Biochemist: The target is a C40 family peptidase from Bacteroidota.

Target sequence: MNKDKPETTVTGNTLEEKLGITSKEIKQSKLYSFIDEWYGAPYKYGGCLKSGVDCSCFTDLLYESVYDRKTARSSGDIFKECDKISNENLKEGDLVFFITNGKSISHVGIYLKNDKFVHASSSKGVIISDLKEAYYKKTFYSAGRLKHTS

Starting minibinder sequence: YSEEEAYEIADIFFEELFEDMDDEEVERLLGNPDIVRRKFTAFLRDNGIPIDEEFQEYFDKILEFYRDN

A model of the two together, with the target as the first chain:
Amino acid sequence: MNKDKPETTVTGNTLEEKLGITSKEIKQSKLYSFIDEWYGAPYKYGGCLKSGVDCSCFTDLLYESVYDRKTARSSGDIFKECDKISNENLKEGDLVFFITNGKSISHVGIYLKNDKFVHASSSKGVIISDLKEAYYKKTFYSAGRLKHTS
Amino acid sequence: YSEEEAYEIADIFFEELFEDMDDEEVERLLGNPDIVRRKFTAFLRDNGIPIDEEFQEYFDKILEFYRDN
């Protein structure tokens, strides 16, 4: 459990700094509270725990906790559950998909605001990143909005 | 190591490589694939990861994807 004595209070990696929001706003939001609780959780391929989580299971856990919805297990299958949307129509909770292996959708994150998205990064664990960073621009595939079940 | 581990290692490499670069710097670096390959070799050495021929092939395909995209 990473809640006690988080390093985020002594570094420049806090949600407040990344998103320009207050501690009060975090506490009043299911979404931001979930992200705050998971921030810095390490990456683990195939993982679904705070001790190790991958990008798509993080997405599924967030969606279940915050939006009461389930997603598919892999990033490619999650995309199949989405309507494709243009970047200018991104809203909080929409999904952003990347190709990092040179051949297929291999990474997913959850859009927040101002080009910021949260994801389980393979190198840094659960963090907020910016779609304008060169790496994410280079690997970006598509935005998507999870379809309603029918 | 497996194909999935190779992709993960390359993913970490490129994420860290581009972290503080702007688009022009990225394109300039990608225009010099031999430099990128040397940086990758150094990355593997610094992390104690052995290199084999199959991993080199995976890496080369991923590098061409970044250069084409």
């Amino acid at each position: 459990m990473n809640k006690d004595k988080p390093e985020t209070t002594v570094t420049g990696n806090t949600l407040e700094e990344k998103l320009g929001i207050t501690s009060k706003e975090i506490k009043q939001s299911k979404l931001y509270s979930f992200i705050d609780e998971w921030y810095g959780a390490p990456y683990k391929y195939g993982g679904c725990l705070k001790s190790g989580v991958d990008c798509s299971c993080f997405t599924d856990l967030l969606y279940e906790s915050v939006y009461d919805r389930k997603t598919a297990r892999s990033s490619g299958d999650i995309f199949k559950e989405c309507d494709k949307i243009s970047n200018e129509n991104l809203k909080e909770g929409d999904l952003v998909f990347f190709i990092t292996n040179g051949k297929s959708i291999s990474h997913v994150g959850i859009y927040l605001k101002n080009d910021k998205f949260v994801h389980a990064s393979s190198s840094k664990g659960v963090i907020i990143s910016d779609l304008k960073e060169a790496y994410y621009k280079k690997t970006f595939y598509s935005a998507g909005r999870l379809k309603h079940t029918s | 190591y497996s194909e999935e581990e190779a992709y993960e290692i390359a993913d970490i490499f490129f994420e860290e490589l581009f972290e503080d670069m702007d688009d022009e710097e990225v394109e300039r670096l990608l225009g010099n694939p031999d430099i990128v390959r040397r940086k990758f070799t150094a990355f593997l050495r610094d992390n104690g990861i052995p290199i084999d021929e199959e991993f080199q092939e995976y890496f080369d395909k991923i590098l061409e994807f970044y250069r084409d995209n």

Structural biologist: Every structure and every shift in binding here is a prediction, not a measurement.

Biochemist: How do the binder changes E8Q and D11I look for binding?

Structural biologist: Very promising: predicted binding improves greatly, making this the best design so far. Both sit in helix 1. D11 touches the target's T100 and hydrogen-bonds to its S122 and Y135, whereas I11 gives up those bonds and rests against T100 and N101. Position 8 only grazes the target either way. The binder's E15 gains a bond to the target's S122 backbone, while Y7 loses one to the target's K103. Shedding charge at a partly buried spot may help, but neither change can take sole credit.

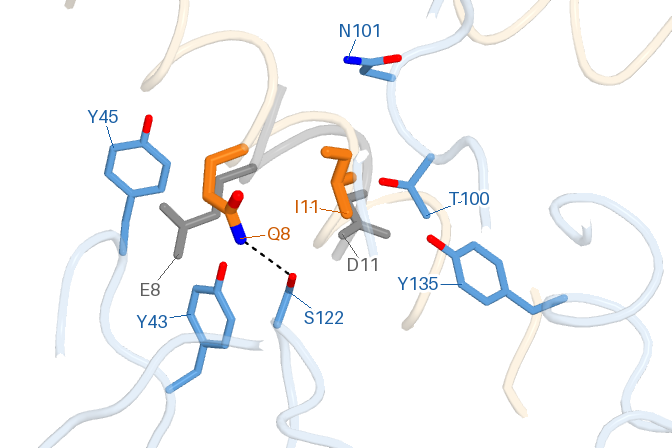
D11I and E8Q near target Y43, Y45, T100, N101, S122 and Y135, with old side chains gray, new ones orange and target residues blue. Only one of the repeated predictions is pictured each time, with dashes for its possible hydrogen bonds; a bond that most other predictions lack is treated as absent in the text.

Biochemist: If the Y7K variant were made, would it lose grip on the target?

Structural biologist: Yes, its grip is expected to loosen, so Y7 stays. The ring lies against the target's N101 and K103, while lysine finds no steady partner. The binder's E3 also loses its salt bridge to K103, and I11 its contact with N101. A positive charge is probably unwelcome beside K103.

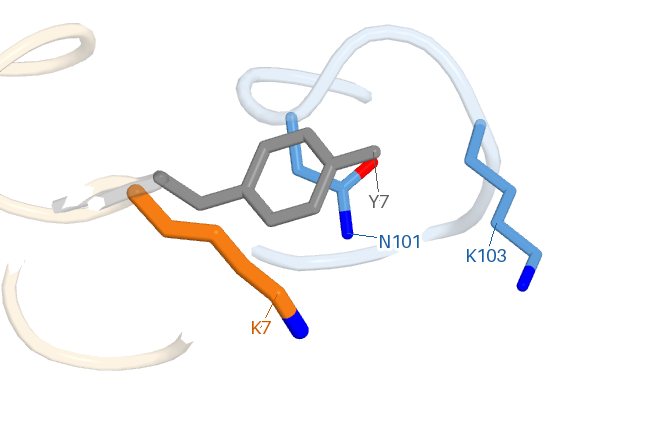
Y7K with target N101 and K103.

Biochemist: Is the variant with Y7E and K61I a weaker or stronger partner?

Structural biologist: Stronger, by prediction, and it becomes the best design so far. E7 touches and hydrogen-bonds to the target's N101 and forms a salt bridge with its K103, which the binder's E3 lets go. In helix 4, K61 only skims the target's G102, but I61 settles against G102 and K103. Either the charge pairing or the closer fit could be responsible.

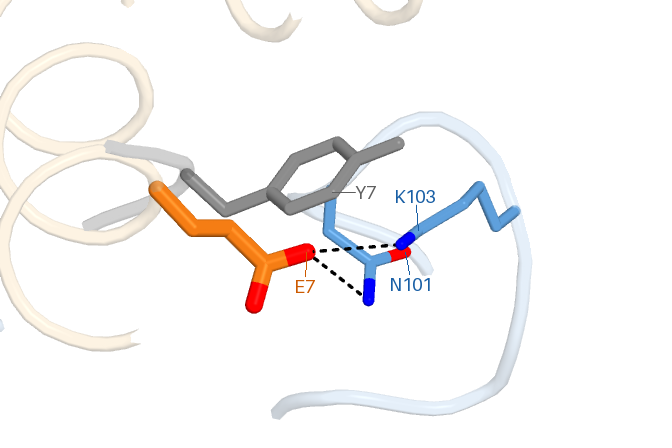
Y7E with target N101 and K103.

Biochemist: How do E7M and F18V look for binding?

Structural biologist: Very poor; computed binding deteriorates sharply, and both are dropped. M7 still touches the target's K103 but loses the salt bridge and the hold on N101. V18, in helix 1, meets the target's Y135 as F18 does, with a smaller side chain. The binder's E3 regains its bridge, and its Y66 shifts from the target's K138 toward T100 and Y135. The cost could lie in the lost glutamate, the lost ring or both.

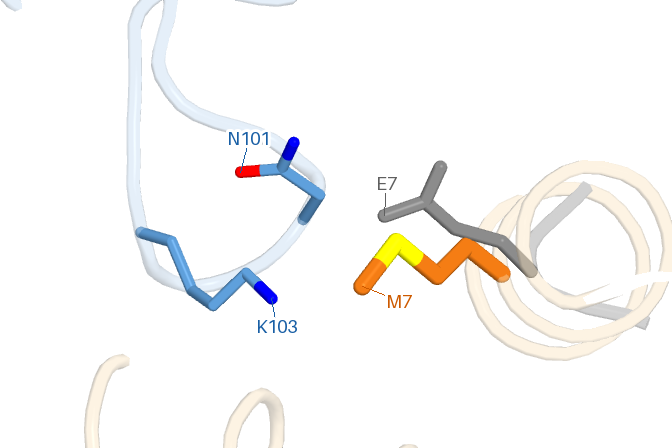
E7M with target N101 and K103.

Biochemist: Would the Y66L variant lose grip?

Structural biologist: No, its modelled grip tightens, and it is now the best design so far. In helix 4, Y66 leans on the target's K138 and T139. Leucine gives up that packing but keeps the backbone hydrogen bond to K138. The contacts don't explain the gain.

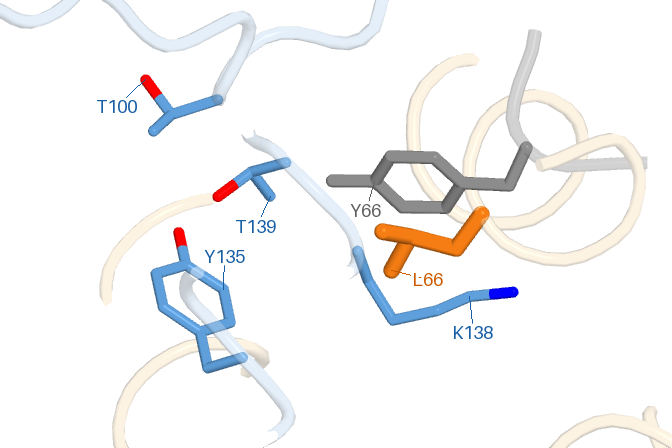
Y66L with target T100, Y135, K138 and T139.

Biochemist: Do D46A and F59L make a weaker or stronger partner?

Structural biologist: Neither, in the prediction, so they aren't kept. These positions, in helices 3 and 4, have no steady target contact before or after. The binder's E7 picks up a hydrogen bond to target N101, and L66 a contact with target K138, without evident benefit.

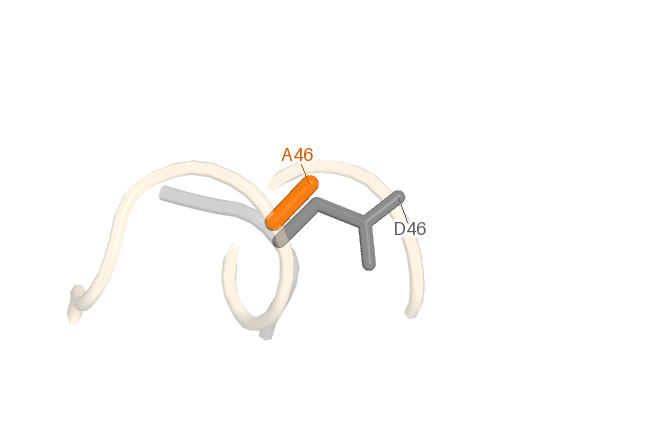
D46A on the binder.

Biochemist: How do E4Q and I51L look?

Structural biologist: Unremarkable, with predicted binding about unchanged, and neither is adopted. Position 4 in helix 1 lies against the target's Y45 as glutamate or glutamine, which are similar in shape. Position 51, in a loop, engages the target with neither side chain.

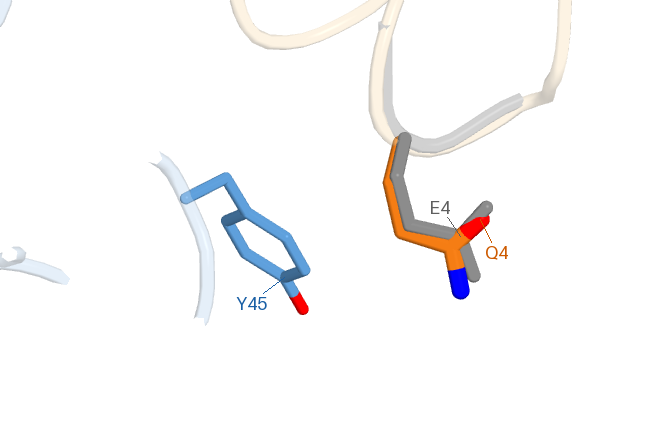
E4Q with target Y45.

Biochemist: If the Y58Q variant were made, would it lose grip?

Structural biologist: No, its expected grip stays about the same, and Y58 remains. This helix 4 tyrosine just brushes the target's K103, whereas glutamine hydrogen-bonds to it. Such a bond may gain little over the bonds to water it replaces.

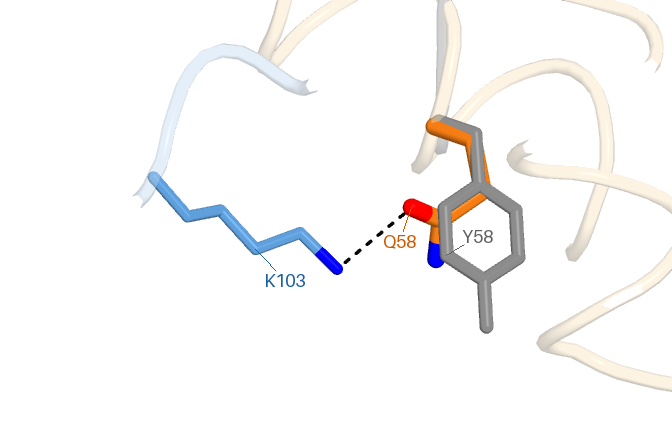
Y58Q with target K103.

Biochemist: Is the variant with Q8I and N47R weaker or stronger?

Structural biologist: Apparently neither, as modelled, so it is set aside. Q8 by now rests on the target's Y45, and I8 reaches its Y43 as well, but the binder's E15 loses its bond to the target's S122 backbone. Those effects might cancel. Position 47, in helix 3, makes no lasting contact.

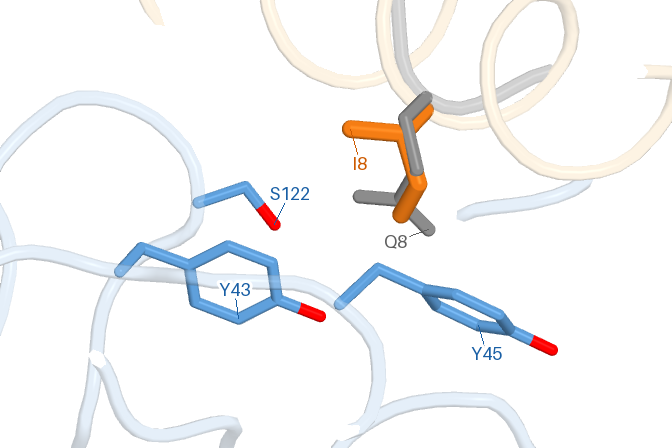
Q8I with target Y43, Y45 and S122.

Biochemist: How does I62Y look for binding?

Structural biologist: Very poor; predicted binding falls steeply, so I62 stays. This helix 4 isoleucine fits against the target's N101. Tyrosine also reaches the target's T100 and T139 and hydrogen-bonds to Y135, and the binder's Q8, F14 and E15 add contacts. However, its E7 and I11 lose their packing against N101, and E15 its bond to the target's S122 backbone. The bulky ring probably disturbs its neighbours' fit, outweighing what it adds.

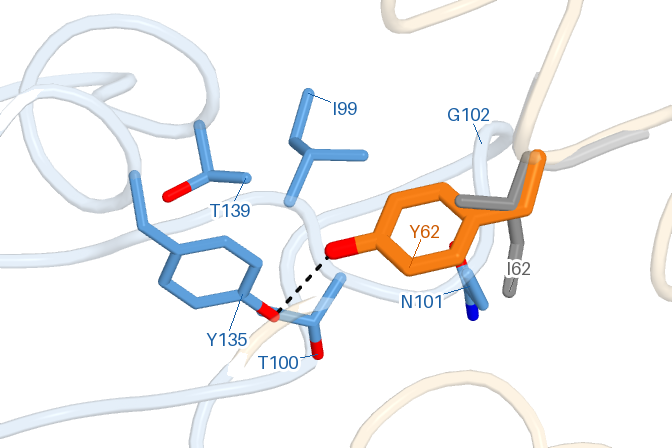
I62Y with target I99, T100, N101, G102, Y135 and T139.

Biochemist: Would E4Q alone loosen the grip?

Structural biologist: No, the computed grip is much the same, and E4 is retained. Glutamine keeps the contact with the target's Y45 and adds a hydrogen bond to it. Neither that bond nor the lost charge seems to matter much.

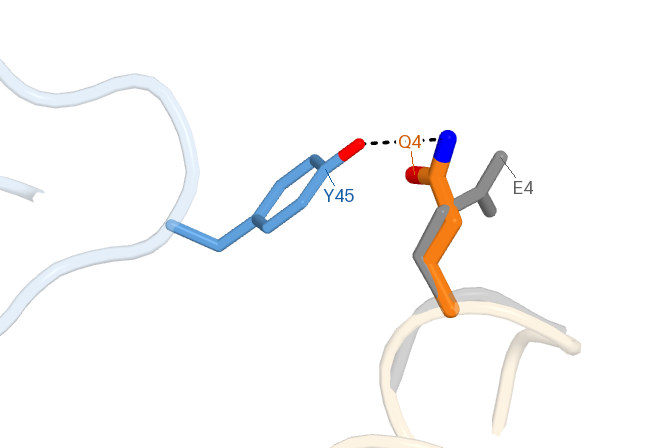
E4Q with target Y45.

Biochemist: Is N47R by itself a weaker or stronger partner?

Structural biologist: Neither, by prediction, so N47 stays. Like asparagine, the longer, positive arginine finds no stable partner on the target.

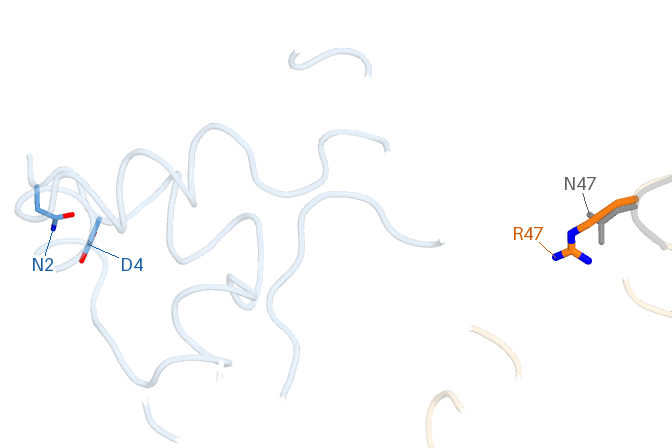
N47R with target N2 and D4.

Biochemist: How does E3Q look?

Structural biologist: Unremarkable, with modelled binding about level, so it isn't kept. E3, in helix 1, no longer pairs with the target's K103 in the best design so far, and Q3 is unengaged too. Removing the charge therefore breaks no bridge to the target.

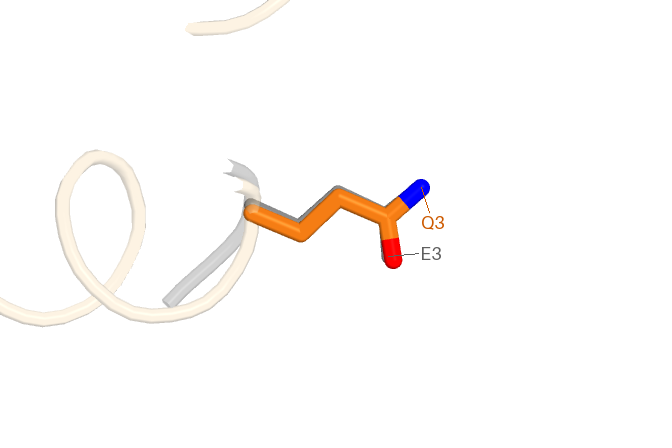
E3Q on the binder.

Biochemist: Would a variant with E4Q and I62V lose grip?

Structural biologist: No, its predicted grip holds about steady, and neither change is carried forward. Q4 still meets the target's Y45, and V62 its N101. Valine is branched like isoleucine and slightly smaller, so it plausibly fits where tyrosine crowds.

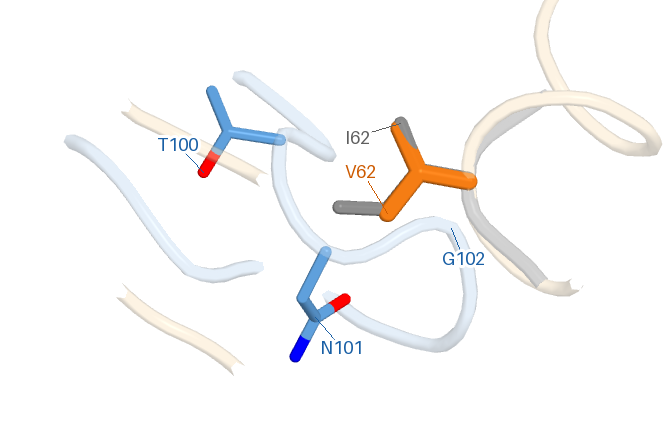
I62V with target T100, N101 and G102.

Biochemist: Is the G31S variant weaker or stronger?

Structural biologist: Apparently neither, as computed, and G31 stays. Serine adds a small polar side chain in helix 2, but neither residue holds on to the target.

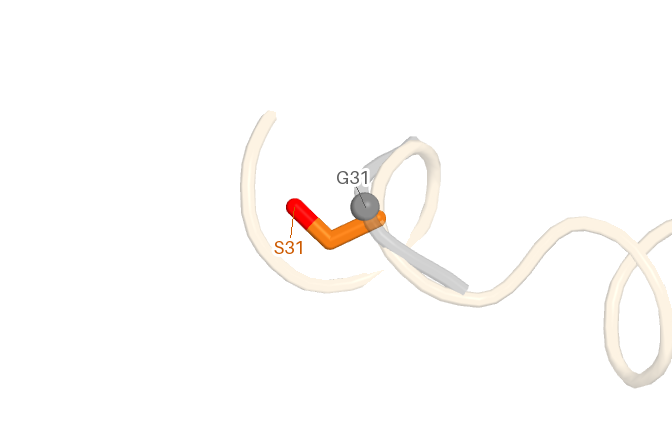
G31S on the binder.

Biochemist: How does D52S look for binding?

Structural biologist: Unremarkable, with little difference predicted, so D52 remains. This loop position has no steady target contact either way. The binder's V26 gains a contact with the target's K138, to no apparent effect.

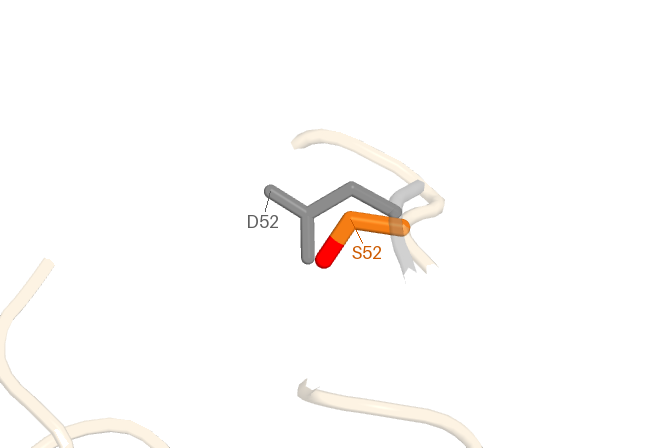
D52S on the binder.

Biochemist: If the R38G variant were made, would it lose grip?

Structural biologist: No, its grip is expected to stay about the same, and R38 is kept. Neither residue engages the target from this spot in helix 3. Glycine can destabilize a helix, but no cost shows in predicted binding.

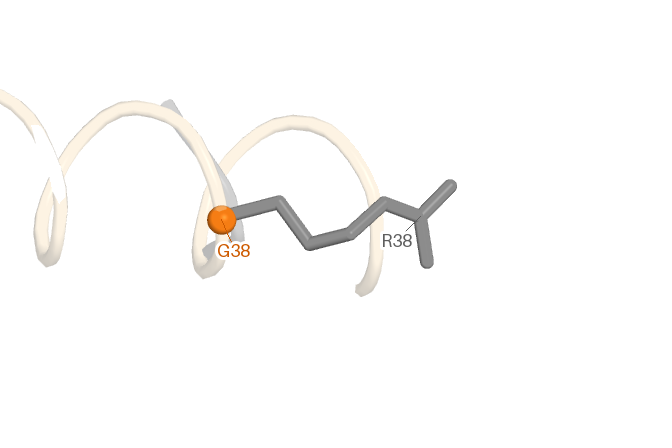
R38G on the binder.

Biochemist: Which design is best overall?

Structural biologist: The one carrying Y7E, E8Q, D11I, K61I and Y66L. It is predicted to bind far better than the starting design, and its interface is modelled with confidence.

Final sequence: YSEEEAEQIAIIFFEELFEDMDDEEVERLLGNPDIVRRKFTAFLRDNGIPIDEEFQEYFDIILEFLRDN

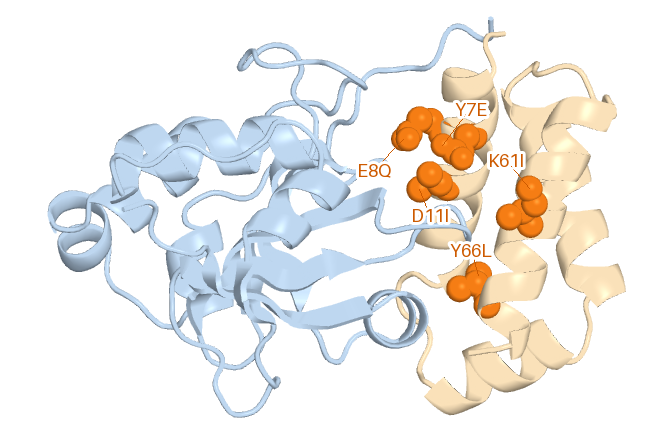
The final complex, with the target pale blue, the binder pale orange and side chains that differ from the start as orange spheres.

Biochemist: What does this target want from a binder?

Structural biologist: The predictions favor a close fit of helices 1 and 4 around the target's loop from I99 to K103. On the binder, that means branched nonpolar side chains at 11, 61 and 62, with F65 alongside, and glutamate at 7 facing the target's K103. E7, Q8, I11 and I61 arrive in pairs, so their individual worth is uncertain. Leucine at 66 is favored over tyrosine on its own, and keeps the backbone bond to the target's K138.

Elsewhere, the binder's E15 hydrogen-bonds to the target's S121, S122, S123 and Y136, while its acidic E19, D23 and E27 pair with the target's K124, K137 and K138. The binder's nonpolar I12, F18 and V26 cover the target's S122 and S123, Y135 and A134, and its E4 and Q8 lie against target Y45. Most of these positions are never varied, so their value is inferred from the modelled structure.

The predictions argue against lysine at 7, a bulky tyrosine at 62, and methionine at 7 combined with valine at 18. Changes away from the interface do little, and an extra hydrogen bond or contact does not by itself promise better predicted binding.